Nanobody variants against bacterial ribosomal protein bL17

Let's begin with a glutamine, the only loop residue in a site otherwise built from helices and strands. It belongs to our target, bL17, a protein of the large subunit of the bacterial ribosome, and our binder is a nanobody. Every structure and outcome here is computed, with no measured affinity behind it.

Here is the target: MRHKNTTKKLDREKAPRKAMLENLATSLVLYEKIVTTEAKAKTMKPLVEKLITRSKIKSVHNKQQLSQIVPDKKAVQKLLDVLGPRYKERAGGYTRIIKVGPRQGDGAKMVQIELV

And here is the starting nanobody: QVQLQESGGGLVQAGGSLRLSCTTSGFISSIYQMSWFRQAPGEEREFVGASNRKKGSTDYADSVKGRFTISRDNAKNTFYLQMNSLKTEDTAVYYCAAIVRLRSGIFGVIFMIYWGQGTQVTVSS

Numbering runs sequentially along each chain, without an antibody scheme, which makes our glutamine Gln104. In the starting model, the nanobody's CDR1 and CDR2 loops gather around target Pro102, Arg103 and Gln104. Its CDR3 loop lies along the target strand carrying Val35 and reaches the helical residues Asn23 and Tyr31. Each trial edits the best nanobody so far, which we call the parent, and is compared with it.

1. We start with Gln33→Leu + Asn52→Ser + Phe107→Ser. In CDR1, Gln33 hydrogen-bonds to the backbone of target Pro102 and Gln104. Asn52 in CDR2 rests against target Gln104, and Phe107 in CDR3 against target Asn23. The variant is predicted to bind far worse, so we keep the parent. It cannot be placed reliably on the target. A leucine side chain cannot make the glutamine's hydrogen bonds, a plausible cause, though the three edits cannot be separated here.

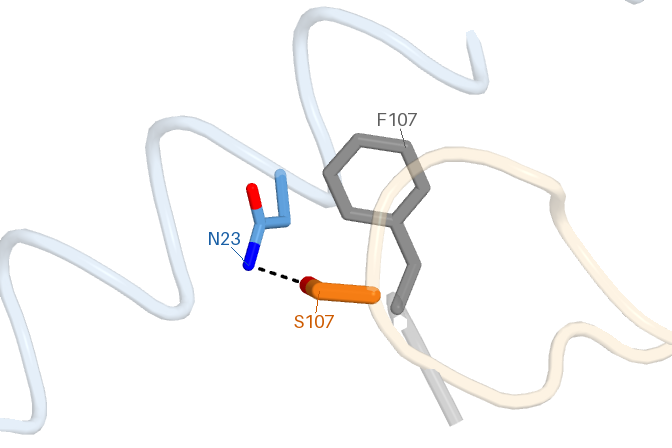
Phe107→Ser is shown beside target Asn23, with the old side chain in gray, the new one in orange and the target in blue. Throughout, dashed lines are the polar contacts of just the one model drawn; the description keeps to bonds found in a majority of the models.

2. Next comes Gly105→Thr, at a CDR3 position with no consistent target contact. This is a far better predicted binder, and it becomes the parent. The threonine only grazes target Asn23, but the nanobody settles differently. Binder Phe107 moves from target Asn23 to Pro16 and Ala19, while binder Leu102 takes over from Ile110 against target Tyr31. Threonine restricts the backbone more than glycine does, so the gain may come from reshaping the loop.

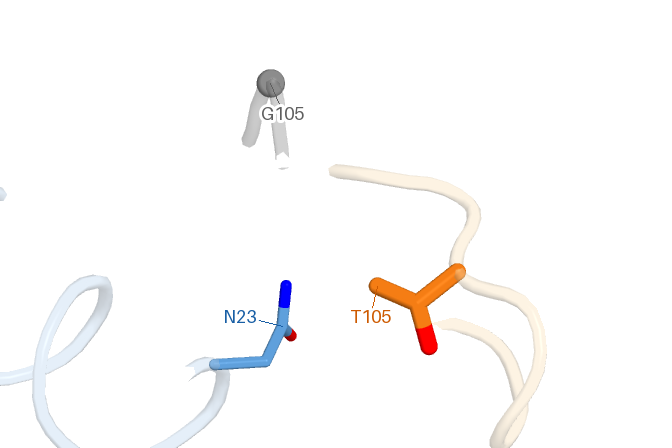
Gly105→Thr is shown near target Asn23, with the old binder laid onto the new pose.

3. Phe107→Tyr adds a hydroxyl to a ring that now lies against target Pro16, Ala19 and Met20, while its backbone hydrogen-bonds to target Lys40. Predicted binding is about the same, and phenylalanine stays. Tyrosine keeps the ring contacts, though not the hydrogen bond, suggesting that either ring can cover this nonpolar patch.

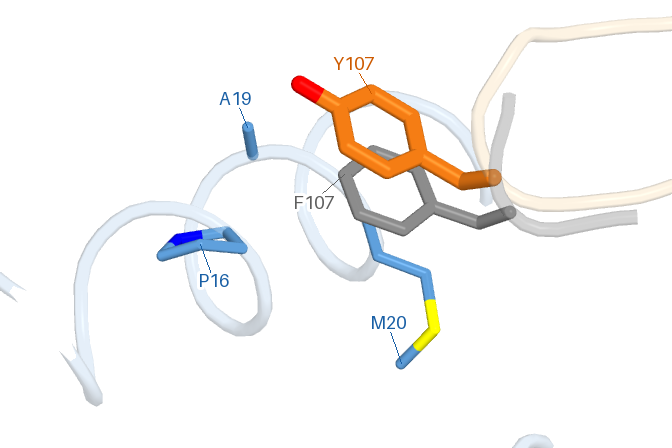
Phe107→Tyr is shown with target Pro16, Ala19 and Met20.

4. Now take Gln33→His alone. The glutamine leans on target Gln104 and hydrogen-bonds to the backbone there and at Pro102. The edit underperforms badly in silico and is dropped. No dependable pose emerges. Histidine can form hydrogen bonds too, but its rigid ring probably cannot put them where the flexible glutamine does.

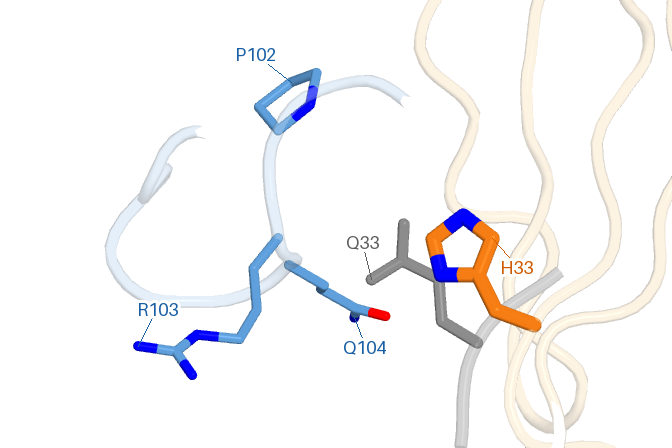
Gln33→His is shown with target Pro102, Arg103 and Gln104.

5. Here we combine Asp59→Asn + Arg103→Glu + Phe111→Gln. Asp59 in CDR2 brushes target Gln104, and the binder's own Arg103, in CDR3, brushes target Ser27 and Tyr31. Phe111, also in CDR3, pairs backbone to backbone with target Val35 and lays its ring on Val35 and Met110. We get a much poorer predicted binder and discard it. Asn59 stays marginal, Glu103 has no lasting contact, and Gln111 holds target Val35 but loses Met110. Binder Phe107 also leaves its patch. Losing the ring at 111 may contribute, as may the charge reversal.

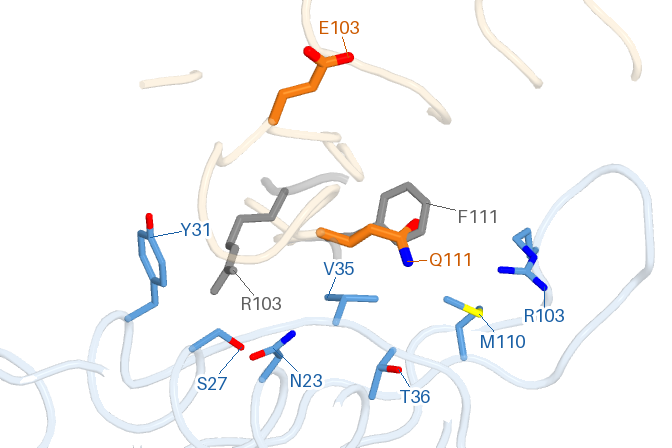
Phe111→Gln + Arg103→Glu is shown with target residues including Ser27, Tyr31, Val35 and Met110.

6. Ile110→Lys changes a CDR3 residue nestled against target Leu24 and Ile34. The prediction is for far worse binding, so isoleucine remains. With no trustworthy pose to inspect, we can only infer that a charged group is costly beside these hydrophobic side chains.

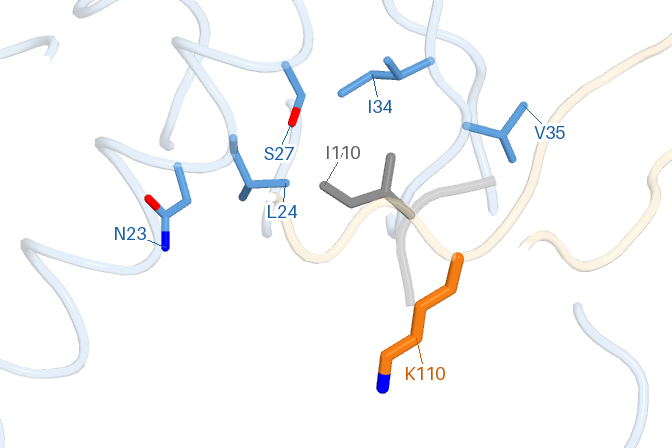
Ile110→Lys is shown with target Asn23, Leu24, Ser27, Ile34 and Val35.

7. Phe111→Val puts a small, branched side chain in place of the ring on target Val35 and Met110. It underperforms the parent by a wide margin in silico and is set aside. Valine keeps the backbone bond and packing at Val35 but misses Met110. Farther off, binder Tyr32 loses its hold on target Arg103 and Gln104, and binder Gln33 its bond to Pro102. Being hydrophobic is apparently not enough here without the ring's reach.

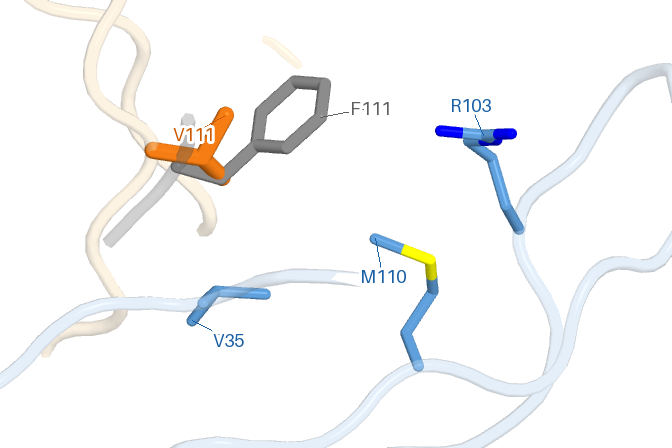
Phe111→Val is shown with target Val35, Arg103 and Met110.

8. At the same position, Phe111→Tyr adds a hydroxyl to the ring touching target Val35 and Met110. This variant is predicted to bind better, and we carry it forward. Tyrosine preserves those contacts and the backbone bond, and also reaches target Arg103, although binder Phe107 slips off Pro16. The longer side chain probably helps by bridging Val35 and the strand carrying target Arg103.

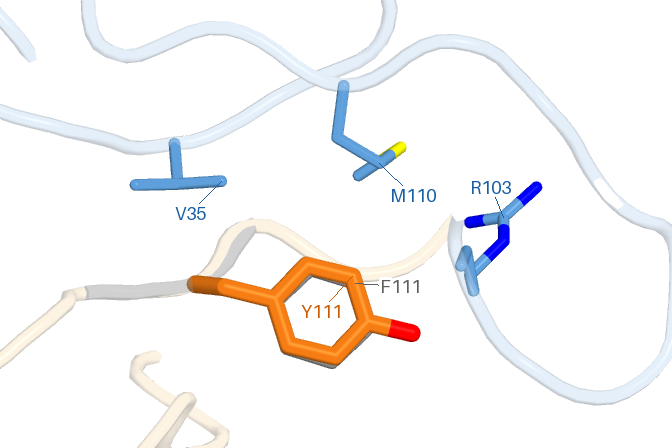
Phe111→Tyr is shown with target Val35, Arg103 and Met110.

9. Consider Tyr32→Asp + Arg53→Tyr + Ile99→Leu. Tyr32 in CDR1 rests on target Arg103 and hydrogen-bonds to the Gln104 backbone. Arg53 in CDR2 has no regular partner, and Ile99 in CDR3 skims target Val100. Predicted binding hardly moves, and the parent stands. Neither Asp32 nor Tyr53 engages the target, while Leu99 meets target Val35 and binder Phe107 regains Pro16. Gains may offset losses, or Tyr32 may matter less than its contacts suggest.

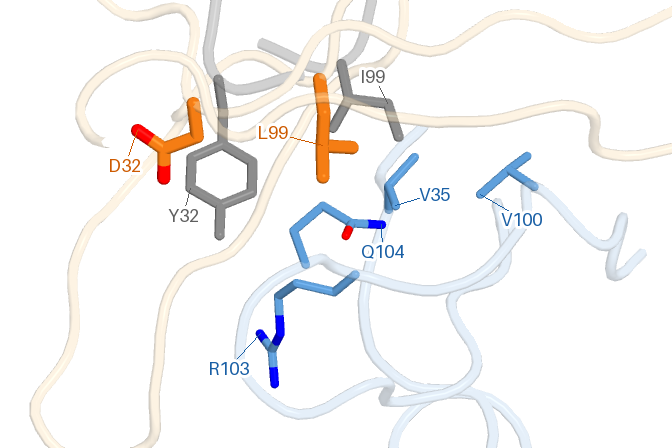
Tyr32→Asp + Ile99→Leu is shown with target Val35, Val100, Arg103 and Gln104.

10. Now we have Ala50→Leu + Ile99→Met + Arg103→Lys. Ala50 in CDR2 touches target Gln104, Ile99 skims target Val100, and binder Arg103 brushes target Ser27 and Tyr31. Together the edits outperform the parent in silico, and all three are kept. Leu50 spans target Pro102 and Gln104, Met99 lies against target Val35 and Met110, and Lys103 hydrogen-bonds to target Ser27. Fuller packing and the new bond could both help, but no single edit can claim the credit.

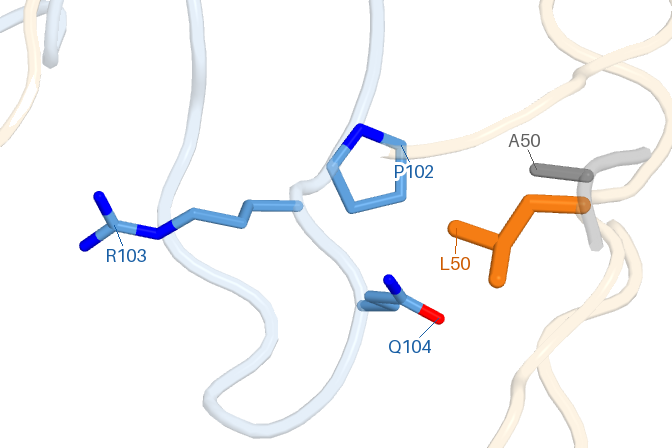
Ala50→Leu is shown with target Pro102, Arg103 and Gln104.

11. Lys103→Thr + Ile110→Phe + Tyr111→Asp falls entirely within CDR3. Lys103 bonds to target Ser27, Ile110 sits on target Leu24 and Ile34, and Tyr111 covers target Val35, Arg103 and Met110. The result is a far poorer predicted binder, which we leave behind. Thr103 loses the bond, Phe110 trades Leu24 for Ser27 and Tyr31, and Asp111 retains only Val35. Binder Arg101 also ends up near target Arg103, bringing positive charges together. Any of these could hurt, and losing the ring at 111 fits the earlier pattern.

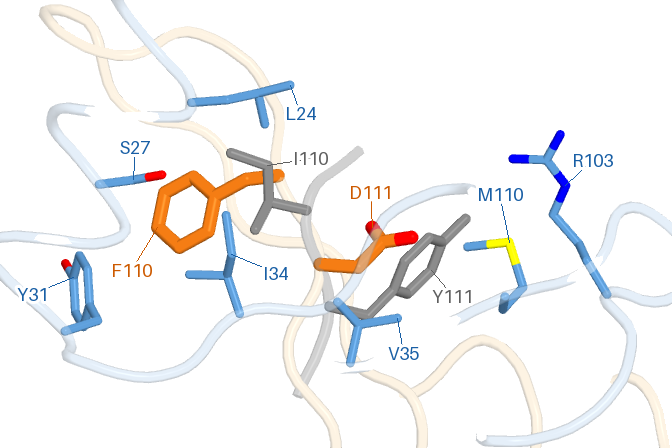
Ile110→Phe + Tyr111→Asp is shown with target Leu24, Ser27, Tyr31, Ile34, Val35, Arg103 and Met110.

12. Arg53→Lys swaps one positive residue for another at a CDR2 position that now just reaches target Gln104. The two designs are about level in silico, so arginine stays. Lysine makes the same glancing contact, and framework Phe47 picks up target Gly101. Position 53 seems too peripheral for this swap to matter.

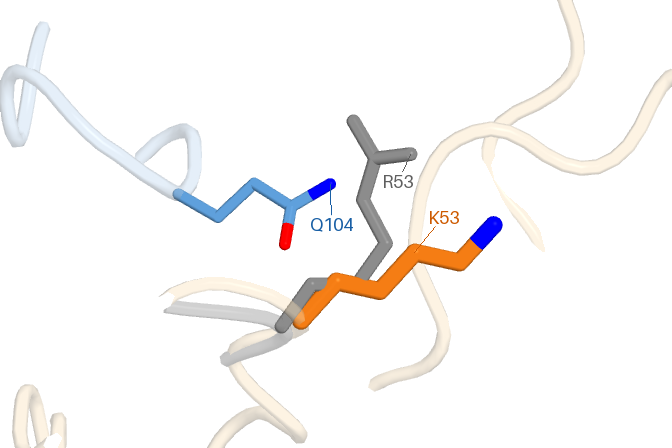
Arg53→Lys is shown with target Gln104.

13. Met99→Leu changes the side chain lying against target Val35 and Met110. We see no real change in predicted binding and keep methionine. Leucine holds Val35 but gives up Met110, and binder Asn52 loses target Gln104. Methionine's extra reach seems dispensable, which hints that the gain in trial 10 owes more to Leu50, Lys103 or both.

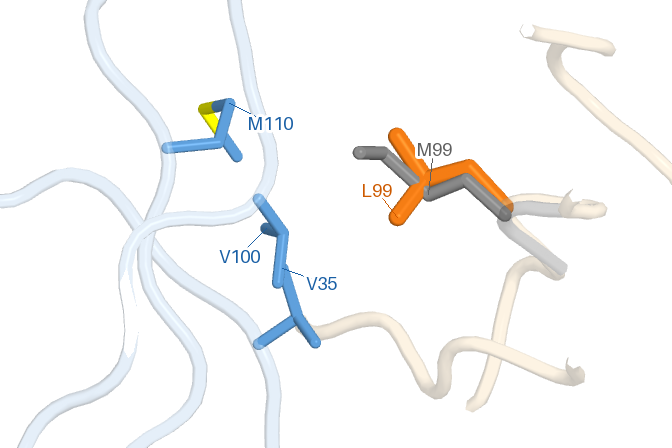
Met99→Leu is shown with target Val35, Val100 and Met110.

14. Met112→Ala trims a CDR3 residue in light contact with target Tyr31, Lys33 and Val35. The variant is predicted to bind about as well as the parent, which we retain. Only a faint contact with Val35 remains, so the long side chain probably contributes little.

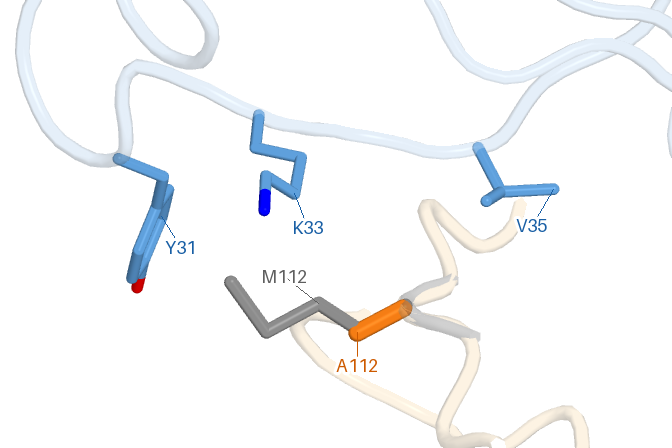
Met112→Ala is shown with target Tyr31, Lys33 and Val35.

15. With Gln33→Phe, we return to the residue bonded to the backbone of target Pro102 and Gln104, now also resting against target Arg103 and Gln104. This design is predicted to bind much worse, and glutamine keeps its place. The ring touches Gln104 but makes neither hydrogen bond, and neighboring binder Tyr32 loses its contacts. As with leucine and histidine, the likely problem is the loss of a well-placed amide.

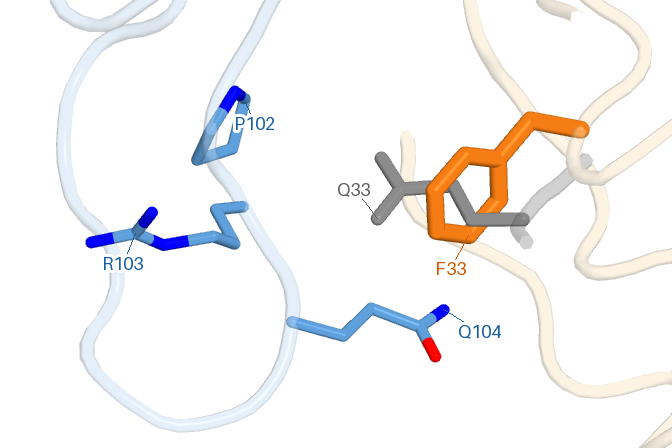
Gln33→Phe is shown with target Pro102, Arg103 and Gln104.

16. Phe107→Tyr comes up again in the current parent, where the ring covers target Pro16, Ala19 and Met20 and the backbone bonds to target Lys40. In silico it is roughly a tie, and the parent is unchanged. Tyrosine keeps the Lys40 bond and exchanges Pro16 for Asn23. This helical surface appears to accept either aromatic residue.

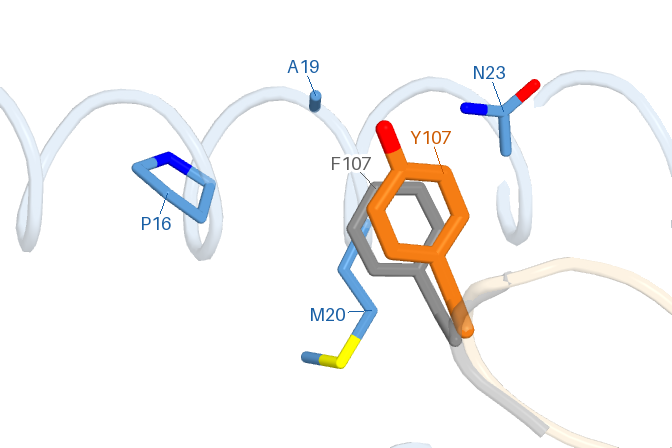
Phe107→Tyr is shown with target Pro16, Ala19, Met20 and Asn23.

17. Ser51→Ile enlarges a CDR2 residue at the fringe of target Gln104. Predicted binding stays much the same, so we keep serine. Isoleucine finds no lasting partner on the target. Nearby, binder Ser57 gains packing against Gln104 as binder Tyr32 and Gln33 lose it, and these rearrangements may cancel out.

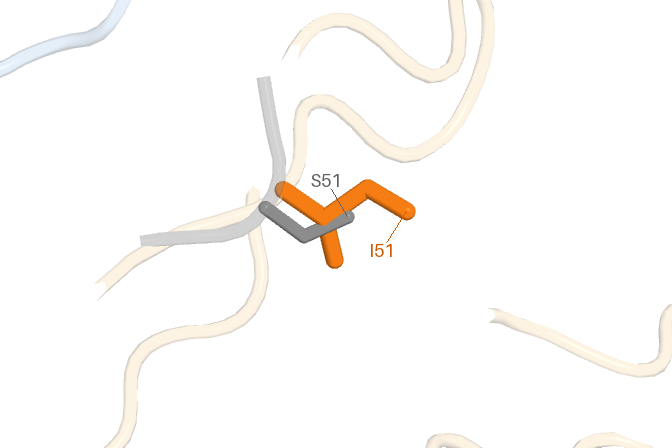
Ser51→Ile is shown with no target residue close enough to be drawn.

18. Ile110→Lys is also tried in this parent, where isoleucine still sits against target Leu24 and Ile34. It underperforms heavily in silico and is not kept. Lysine hydrogen-bonds to target Asn23 and touches Leu24 and Ser27, but leaves Ile34. Binder Phe107 loses target Pro16 and its bond to Lys40. The new polar contact apparently cannot repay the lost hydrophobic fit and the disturbance along CDR3.

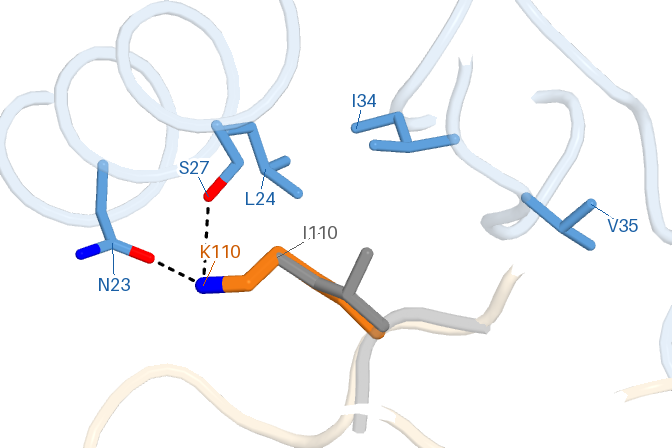
Ile110→Lys is shown with target Asn23, Leu24, Ser27, Ile34 and Val35.

So the best design overall is the one from trial 10, carrying Ala50→Leu + Ile99→Met + Arg103→Lys + Gly105→Thr + Phe111→Tyr. It is a far better predicted binder than the start, and its interface is modelled with confidence.

Here is its sequence: QVQLQESGGGLVQAGGSLRLSCTTSGFISSIYQMSWFRQAPGEEREFVGLSNRKKGSTDYADSVKGRFTISRDNAKNTFYLQMNSLKTEDTAVYYCAAMVRLKSTIFGVIYMIYWGQGTQVTVSS

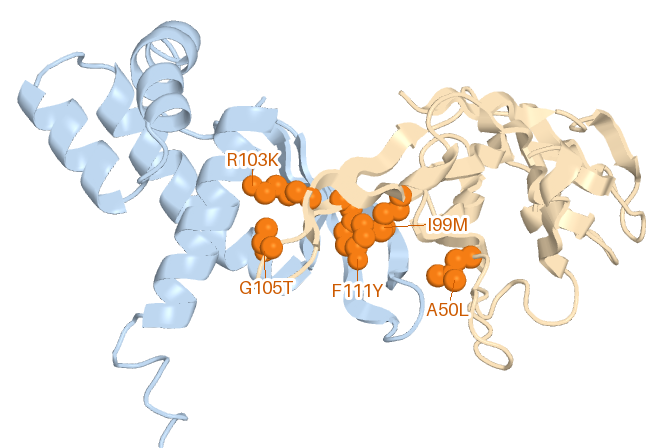
The whole final complex is shown with the target in pale blue, the binder in pale orange and the side chains that differ from the start as orange spheres.

What, then, does bL17 want from a binder? Around target Pro102 and Gln104, the predictions favor glutamine at binder position 33, with its amide bonded to the target backbone. Along target Val35, they favor backbone pairing and an aromatic residue at binder 111, preferably tyrosine, which reaches target Met110 and Arg103. On the helical side, they favor isoleucine at binder 110 against target Leu24 and the adjoining strand's Ile34, phenylalanine or tyrosine at 107, and threonine over glycine at 105, probably for the shape it gives CDR3. Binder Leu50, Met99 and Lys103 are favored as a group, though leucine serves about as well at 99.

Binder positions 51, 53 and 112 tolerate the edits tried, with little predicted gain or loss. The predictions argue against replacing the amide at 33, putting a charged lysine at 110, or giving up the ring at 111, even when the backbone hydrogen bond there survives.